The target is a DUF2299 domain-containing protein from Thermococcus, possibly a single domain of it.

Target sequence: MAGTHETIEVIKGIIHILEQAKMPSGIHIENSRDVTVEGNILINCGIEVKNSEKVEVFANRVDDKTRGEVIELLYDLIALLKYQPRDRSKIKEVLSKIKQIAEPVYYALISVSTLKDIMGL

Starting nanobody, numbered sequentially along the chain: QVQLVESGGGLVQAGGSLRLSCGASGTNFLILSMGWYRQASGKQRELVASIVDEDTTRYADSVKGRFTISRDNAKNTVYLQMNSLKPEDTAVYYCKARVFVGSDGYNYWGQGTQVTVSS

Co-folded model of the target and the binder:
């Protein structure tokens, strides 16, 4: 299940980024893929990217309530990905909800092939 | 349709320990995660700890290293081991379960259990 482990690590990376957005400090991304970096106003506070591919960073625009909801849904996604047998329908519903409330997070998630395939993209 | 039953609260001296338990009961549901929140008098409810499994846990900074969350999936039970208790830990502690019923996720809450830490 190498693809599942990699997918969970991407989700954990996004959670970490969302948690850091609450604090105006630097952002560190390591052992991640398909995460976007959009460094705004980070002067001399590095965004360190190590052992990662296609890294994107957003979420500074997510308010505390919406950010909390997205983080909860990301943990739901981790739990569903670990559950056997995998319930593609429930995973699809969680992804759709993330799209509705945090579209940039959704697009980061579906750049991962496992989740892209579940959504039929 | 999911009921949460909490136990283990009480009065304890600073430096002491308590173990909270919360069992989930009901039918035909998938529990995704469980956790503990607390609410001190006059304050907002805050996360203490939550768990998906042993590899995926979350703790408030104020309790890291002192509290340990664990889960027994066979019993649908979550535990909070609370060590090195401080007066600042005094609060009502609420169990929470994140549950899928059909295709929707819901949060279920217990009624709360009082933890009082005296100096």
């Amino acid at each position: 299940m190498a693809g599942t482990h990699e997918t969970i690590e991407v989700i954990k990376g996004i959670i970490h980024i969302l948690e850091q957005a609450k604090m105006p400090s630097g952002i560190h991304i390591e052992n991640s893929r398909d995460v976007t970096v959009e460094g705004n106003i980070l002067i001399n506070c590095g965004i360190e990217v190590k052992n990662s591919e296609k890294v994107e960073v957003f979420a500074n625009r997510v308010d505390d309530k919406t950010r909390g909801e997205v983080i909860e849904l990301l943990y739901d996604l981790i739990a569903l990905l670990k559950y056997q047998p995998r319930d593609r329908s429930k995973i699809k519903e969680v992804l759709s909800k993330i799209k509705q409330i945090a579209e940039p997070v959704y697009y980061a998630l579906i750049s991962v092939s496992t989740l892209k395939d579940i959504m039929g993209l | 349709q999911v009921q949460l039953v909490e136990s283990g609260g009480g009065l304890v001296q600073a430096g002491g320990s308590l173990r909270l338990s919360c069992g989930a009961s009901g039918t035909n549901f998938l529990i995704l995660s469980m956790g503990w929140y607390r609410q001190a008098s006059g304050k907002q409810r805050e996360l203490v700890a939550s768990i998906v499994d042993e590899d995926t846990t979350r703790y408030a900074d104020s309790v890291k290293g002192r509290f340990t969350i664990s889960r027994d999936n066979a019993k649908n039970t979550v535990y909070l081991q609370m060590n090195s208790l401080k007066p600042e830990d005094t609060a009502v502690y609420y169990c929470k379960a994140r549950v899928f019923v059909g295709s929707d996720g819901y949060n279920y809450w217990g009624q709360g259990t009082q933890v009082t830490v005296s100096s």

All structures and outcomes described here were computed, and none was measured in an experiment.

The first design carried R98Q in the binder's CDR3 and was predicted to bind far worse than the starting nanobody. R98 had packed against the target's helical residues E72 and D76 and formed salt bridges with both. With glutamine, no reliable binding pose emerged. A neutral amide probably could not replace a positive charge beside these acids, and the starting nanobody remained the running best.

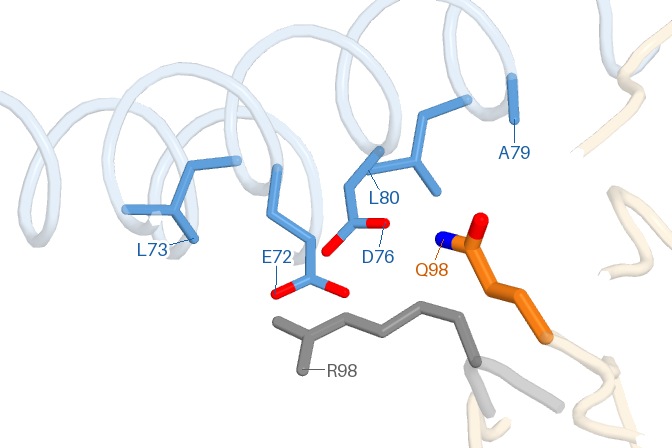
R98Q near target E72, D76 and L80, with the old side chain in gray, the new one in orange and target residues in blue. Dashes in these pictures mark polar contacts in a single prediction; the text follows the consensus of the predictions, so the two can differ.

With L32G in CDR1, the modelled interface was about as good as before. Leucine had rested on the target's D76, A79 and L80, whereas glycine only grazed A79. The binder's F100 left target V94 and picked up D76 and L80, while binder S103 reached target E93. This repacking may have compensated for the missing side chain. The mutation was not kept.

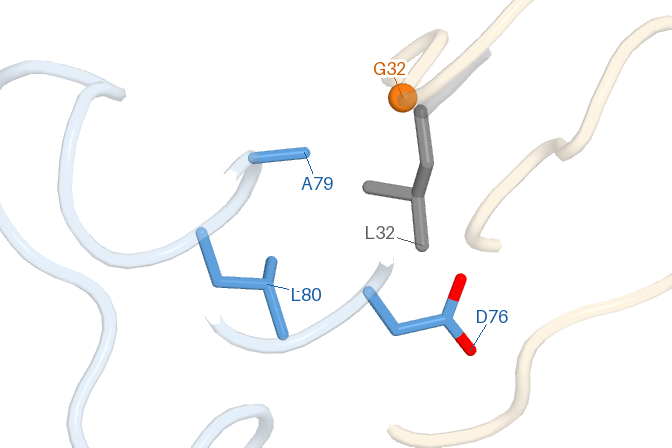
L32G beside target D76, A79 and L80.

L32Y, at the same position, was predicted to bind worse. Tyrosine kept the target's A79 and L80, reached Y83 and hydrogen-bonded to K90, but gave up D76, which the binder's F100 now touched. The new contacts brought no benefit, perhaps because the rigid ring fitted less comfortably than leucine.

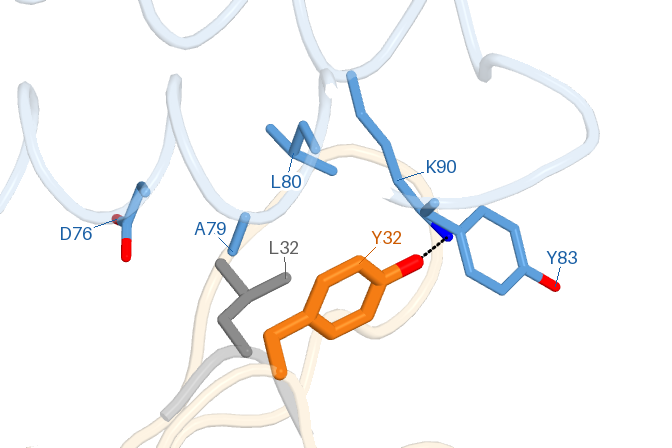
L32Y among target D76, A79, L80, Y83 and K90.

The modelled interface deteriorated sharply with L32Q, which gave no dependable pose. Leucine's packing on target A79 and L80 had been hydrophobic. Since glycine was tolerated, the likely problem was placing a polar amide against that surface, more than losing leucine itself.

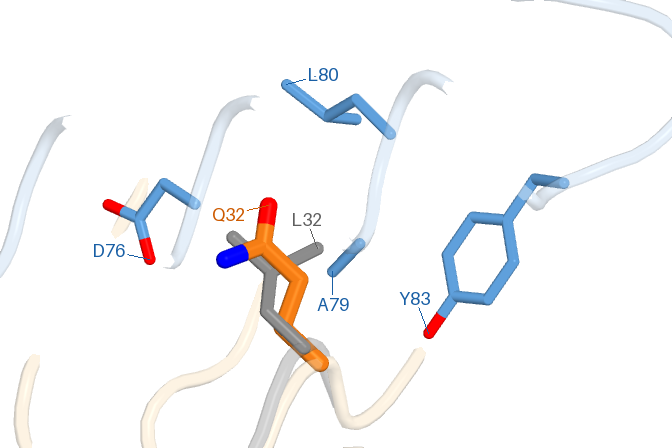
L32Q near target D76, A79, L80 and Y83.

Next came R58W in CDR2, predicted to bind much worse than the running best. Arginine had formed a salt bridge with the target's E19 and lain against Y75. Tryptophan can pack against an aromatic ring but has no charge to offer a glutamate, and the complex could not be placed with confidence.

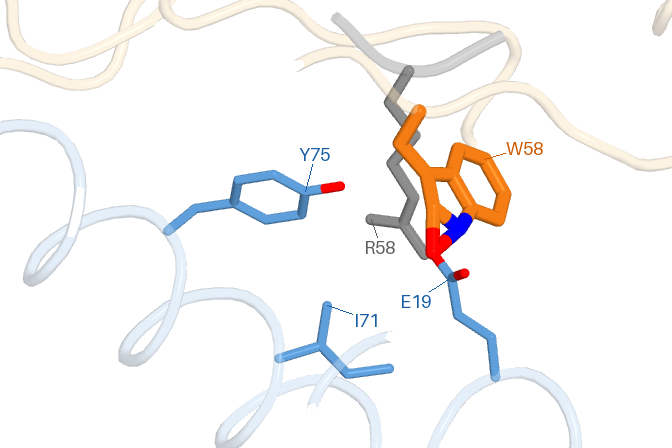
R58W near target E19, I71 and Y75.

R58G made the modelled interface deteriorate badly as well. Glycine held no lasting contact with the target, so both the E19 salt bridge and the Y75 packing were gone. Taken with the tryptophan result, this suggested that the position depended on arginine's combination of reach and charge.

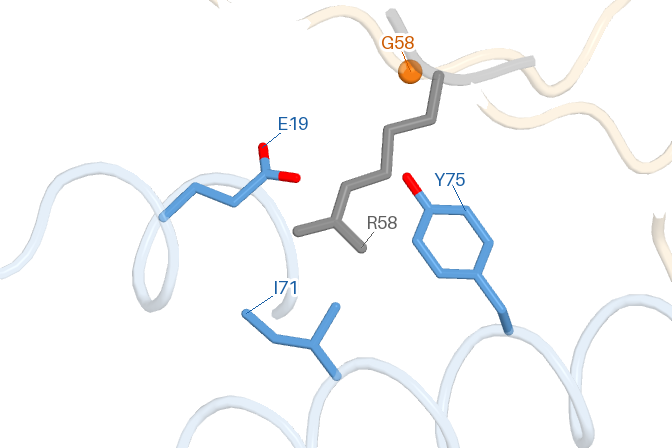
R58G with target E19, I71 and Y75.

The design with Y106E in CDR3 was predicted to bind better and became the running best. Neither tyrosine nor glutamate touched the target consistently, so direct contacts did not explain the gain. An effect on the loop's shape or on longer-range electrostatics was possible.

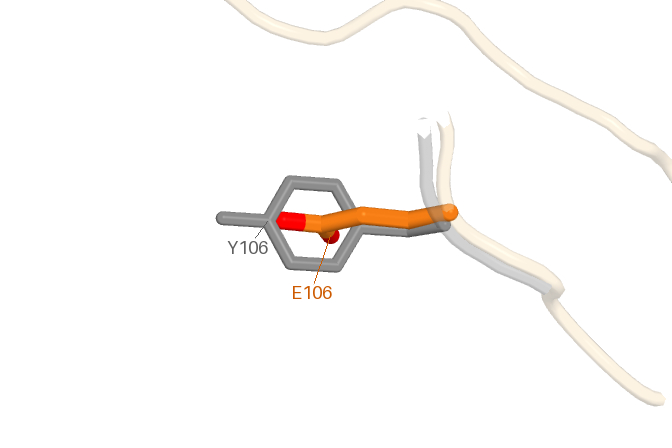
Y106E, with no target residue close enough to be drawn.

N107D, added on top of Y106E, caused the modelled interface to deteriorate. The CDR3 asparagine had hydrogen-bonded to the target's E72. Aspartate is almost the same shape, but it lacks the amide donor and put a negative charge close to that glutamate. Repulsion was the likely cost, and N107 stayed.

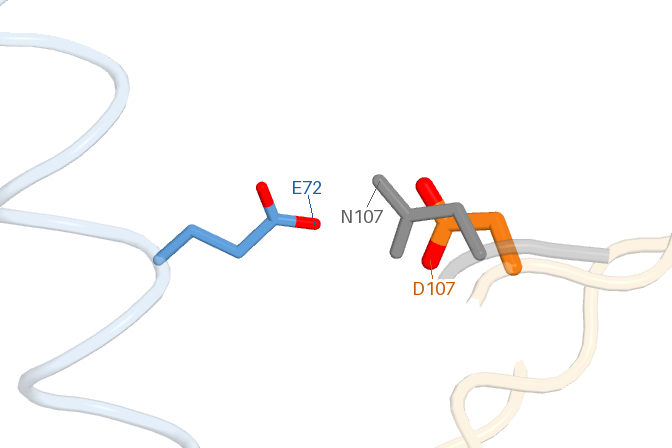
N107D next to target E72.

R98S was predicted to bind worse than the running best. Serine hydrogen-bonded to the target's D76 in place of arginine's salt bridges to E72 and D76. The surroundings shifted too: binder Y37, R58 and G105 gained contacts with target E72, I71 and E93, respectively. Meanwhile binder D55 lost its backbone hydrogen bond with target K12, D104 its salt bridge with K97, and N107 its hydrogen bond with E72. The rearrangement apparently could not make up for the missing arginine.

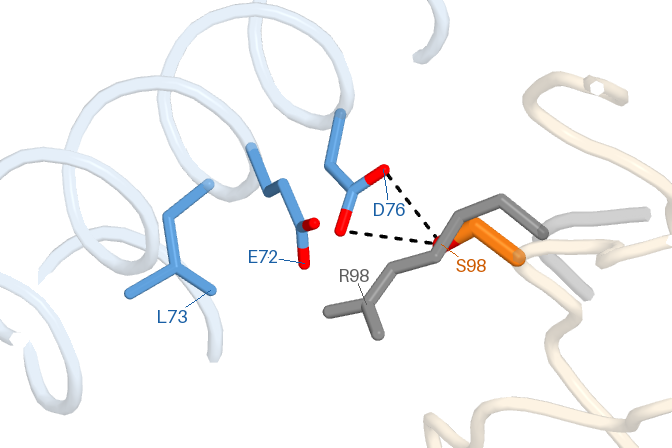
R98S facing target E72, L73 and D76.

T56V in CDR2 left predicted binding essentially unchanged and was not carried forward. Threonine had packed against the target's K12, Y75 and I78 and hydrogen-bonded to K82. Valine, similar in shape but without a hydroxyl, retained only Y75 and I78. A compact fit against those residues seemed to matter more than the hydrogen bond.

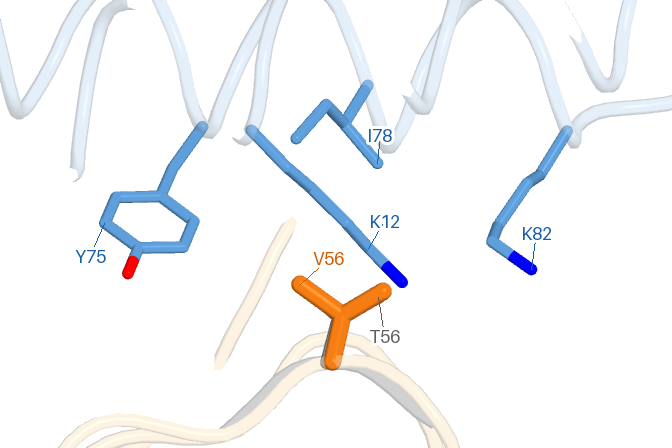
T56V among target K12, Y75, I78 and K82.

With R98T, the design was predicted to bind far worse. No trustworthy pose replaced the one in which arginine bridged target E72 and D76. Threonine is short and uncharged, which again pointed to the lost salt bridges, although the contacts did not show why serine had suffered less.

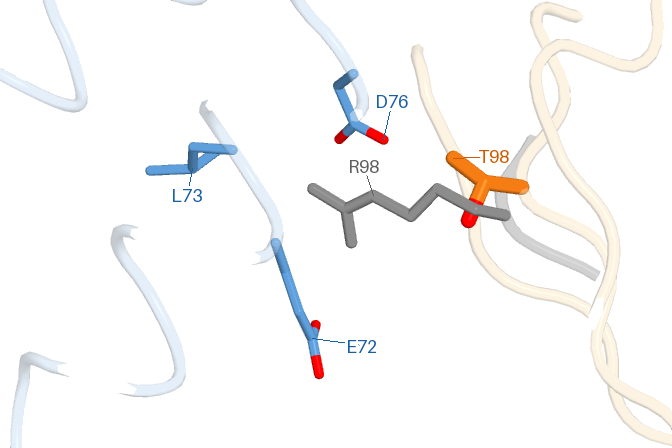
R98T near target E72, L73 and D76.

T56Y led to a steep deterioration of the modelled interface. Tyrosine packed against the target's I8, K12, I78 and K82, but lost threonine's contact with Y75 and its hydrogen bond to K82. The neighbouring binder residue D55 also lost its backbone hydrogen bond with target K12. Given that valine was tolerated, the ring was probably too large and displaced this part of CDR2.

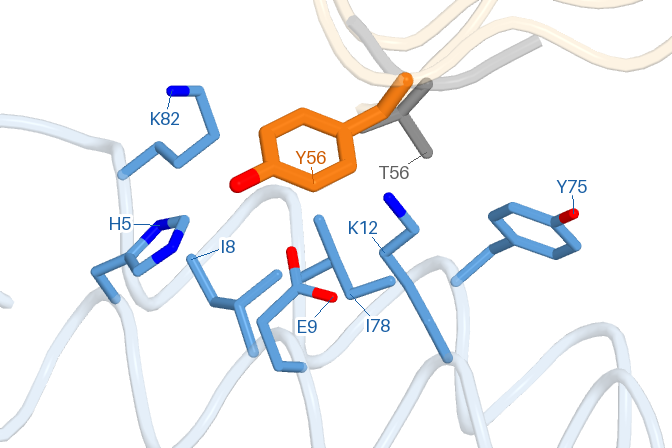
T56Y with target I8, K12, Y75, I78 and K82.

The modelled interface improved with F100W in CDR3. Phenylalanine had packed against the target's K90 and V94, and tryptophan kept both while extending to L80 and E93. The broader ring plausibly covered more of a patch formed by hydrophobic residues and the aliphatic stems of charged ones. The running best now carried Y106E/F100W.

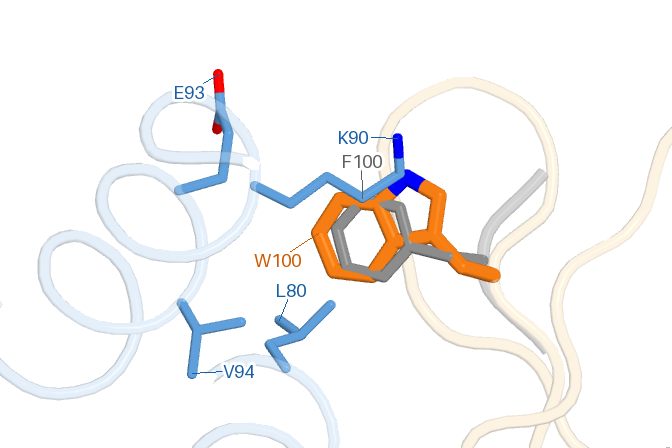
F100W against target L80, K90, E93 and V94.

On that background, L32N was predicted to bind worse. Asparagine hydrogen-bonded to the target's D76 and still touched A79, but lacked leucine's contact with L80. The binder's W100 also left L80, gaining target L73 and D76 and a backbone hydrogen bond with K90, while binder N107 let go of target E72. The added polar bonds seemingly did not repay the loss of hydrophobic packing.

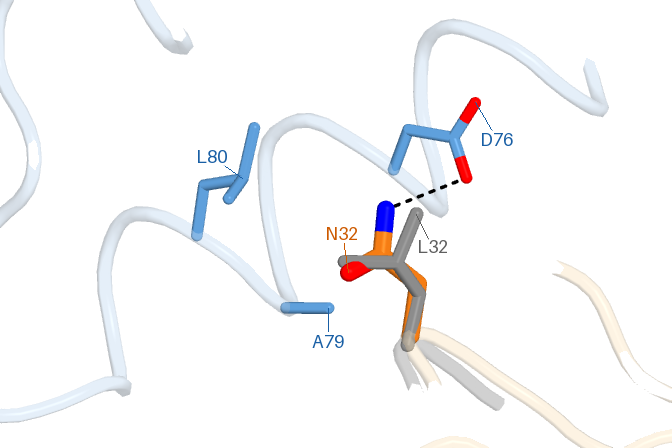
L32N beside target D76, A79 and L80.

For L32W, the modelled interface deteriorated severely. Tryptophan touched the target's D76 and L80 but no longer A79, and the binder's W100 lost its own contact with L80. A new salt bridge between binder D61 and target K22 did not rescue the design. The two large rings may have competed for the space around L80.

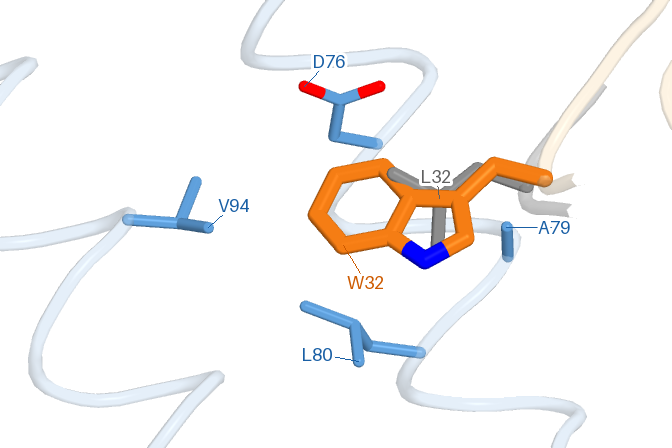
L32W near target D76, A79, L80 and V94.

F29D in CDR1 was predicted to bind better. Position 29 had no persistent target contact with either side chain, but over in CDR3 the binder's S103 gained a backbone hydrogen bond with the target's K97. The benefit was presumably indirect, and the contacts did not reveal how it arose. The running best became Y106E/F100W/F29D.

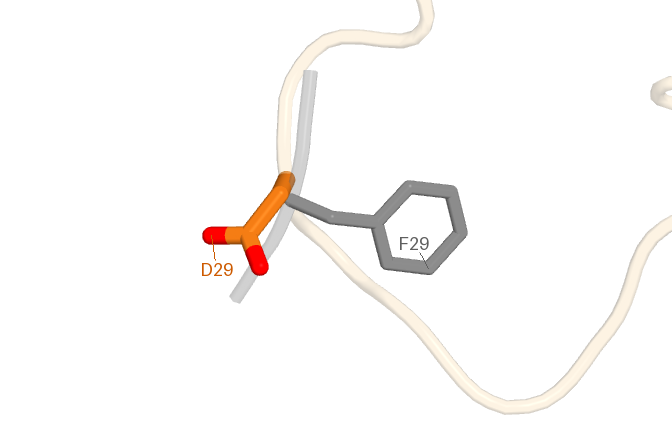
F29D, which has no target residue near enough to be shown.

Introducing D55Y in CDR2 made no appreciable difference to the modelled interface. Tyrosine kept the same backbone hydrogen bond with the target's K12 that aspartate had made. Such a bond need not depend on the side chain, which could explain why so large a chemical change was tolerated. D55 was retained.

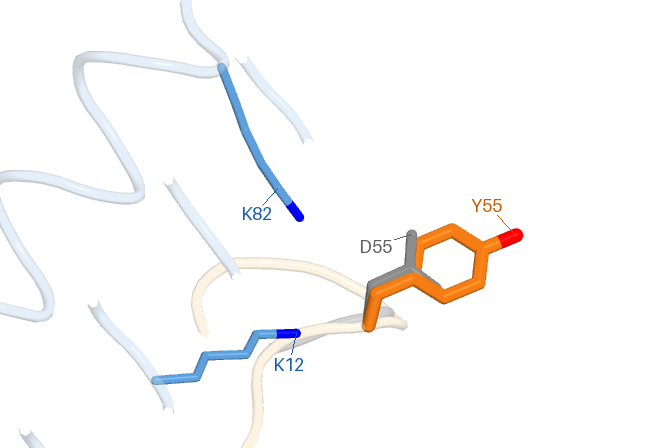
D55Y near target K12 and K82.

The S103N design was predicted to bind about as well as the running best. Asparagine preserved this CDR3 position's backbone hydrogen bond with the target's K97 and added packing against E93. The extra contact apparently contributed little, and serine was kept.

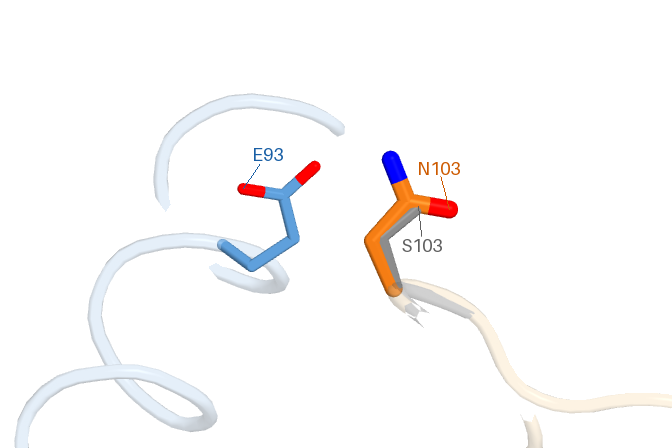
S103N beside target E93.

R98H was predicted to bind far worse. Histidine, shorter than arginine and mostly neutral, hydrogen-bonded to the target's D76 but formed no salt bridge with it or with E72. Other CDR3 contacts also fell away: binder W100 with target L80, D104 with K97, and N107 with E72. Arginine therefore seemed to help position the loop as well as pair with the acids.

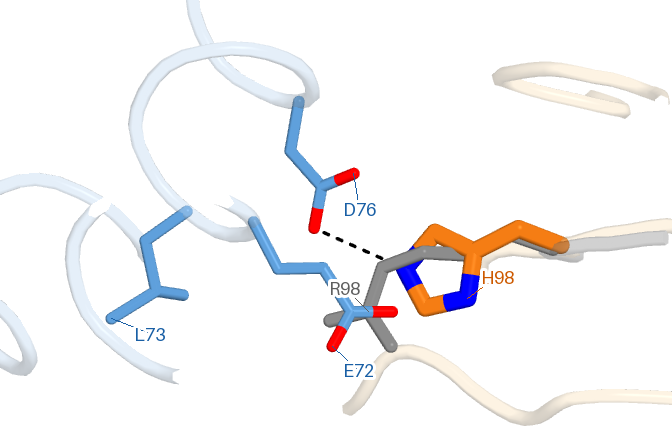
R98H facing target E72, L73 and D76.

The best design overall was F29D/F100W/Y106E, which had a confidently modelled interface and was predicted to bind far better than the starting nanobody.

Final sequence: QVQLVESGGGLVQAGGSLRLSCGASGTNDLILSMGWYRQASGKQRELVASIVDEDTTRYADSVKGRFTISRDNAKNTVYLQMNSLKPEDTAVYYCKARVWVGSDGENYWGQGTQVTVSS

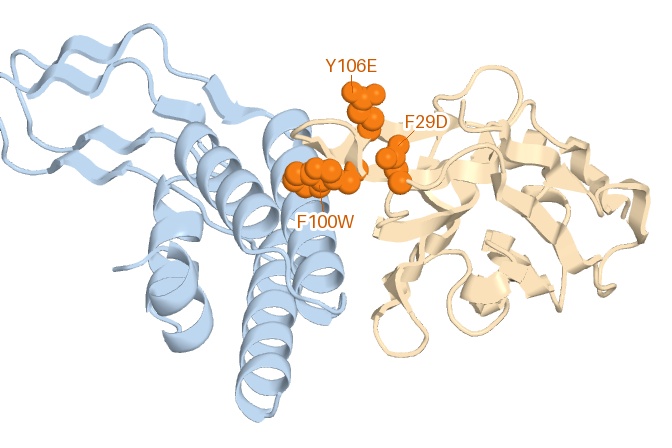
The whole final complex, with the target in pale blue, the binder in pale orange and the side chains changed by F29D/F100W/Y106E as orange spheres.

For this largely helical site, the predictions favored long, positively charged side chains opposite the target's acids. Binder R98 paired with target E72 and D76, and binder R58 paired with target E19 while packing on Y75. Every replacement tried at either position did harm. Target E72 also met the binder's K96 and N107, and the neutral amide at 107 was preferred to an acid. The binder's own acids, D53 and D104, paired with target K82 and K97, although neither was tested by mutation.

The preferred size of the packing residues depended on the position. Tryptophan at binder position 100 suited the target's L80, K90, E93 and V94. Position 32, over target D76, A79 and L80, accepted leucine and, alongside F100, glycine, but fared poorly with amides and aromatic rings. Position 56, against target Y75 and I78, favored a small branched residue such as threonine or valine. Binder positions 55 and 103 tolerated the changes tried, and replacing aromatics with acids at 29 and 106 helped without direct contact. The predictions argued against removing either arginine, placing a negative charge beside target E72, or crowding binder positions 32 and 56 with rings.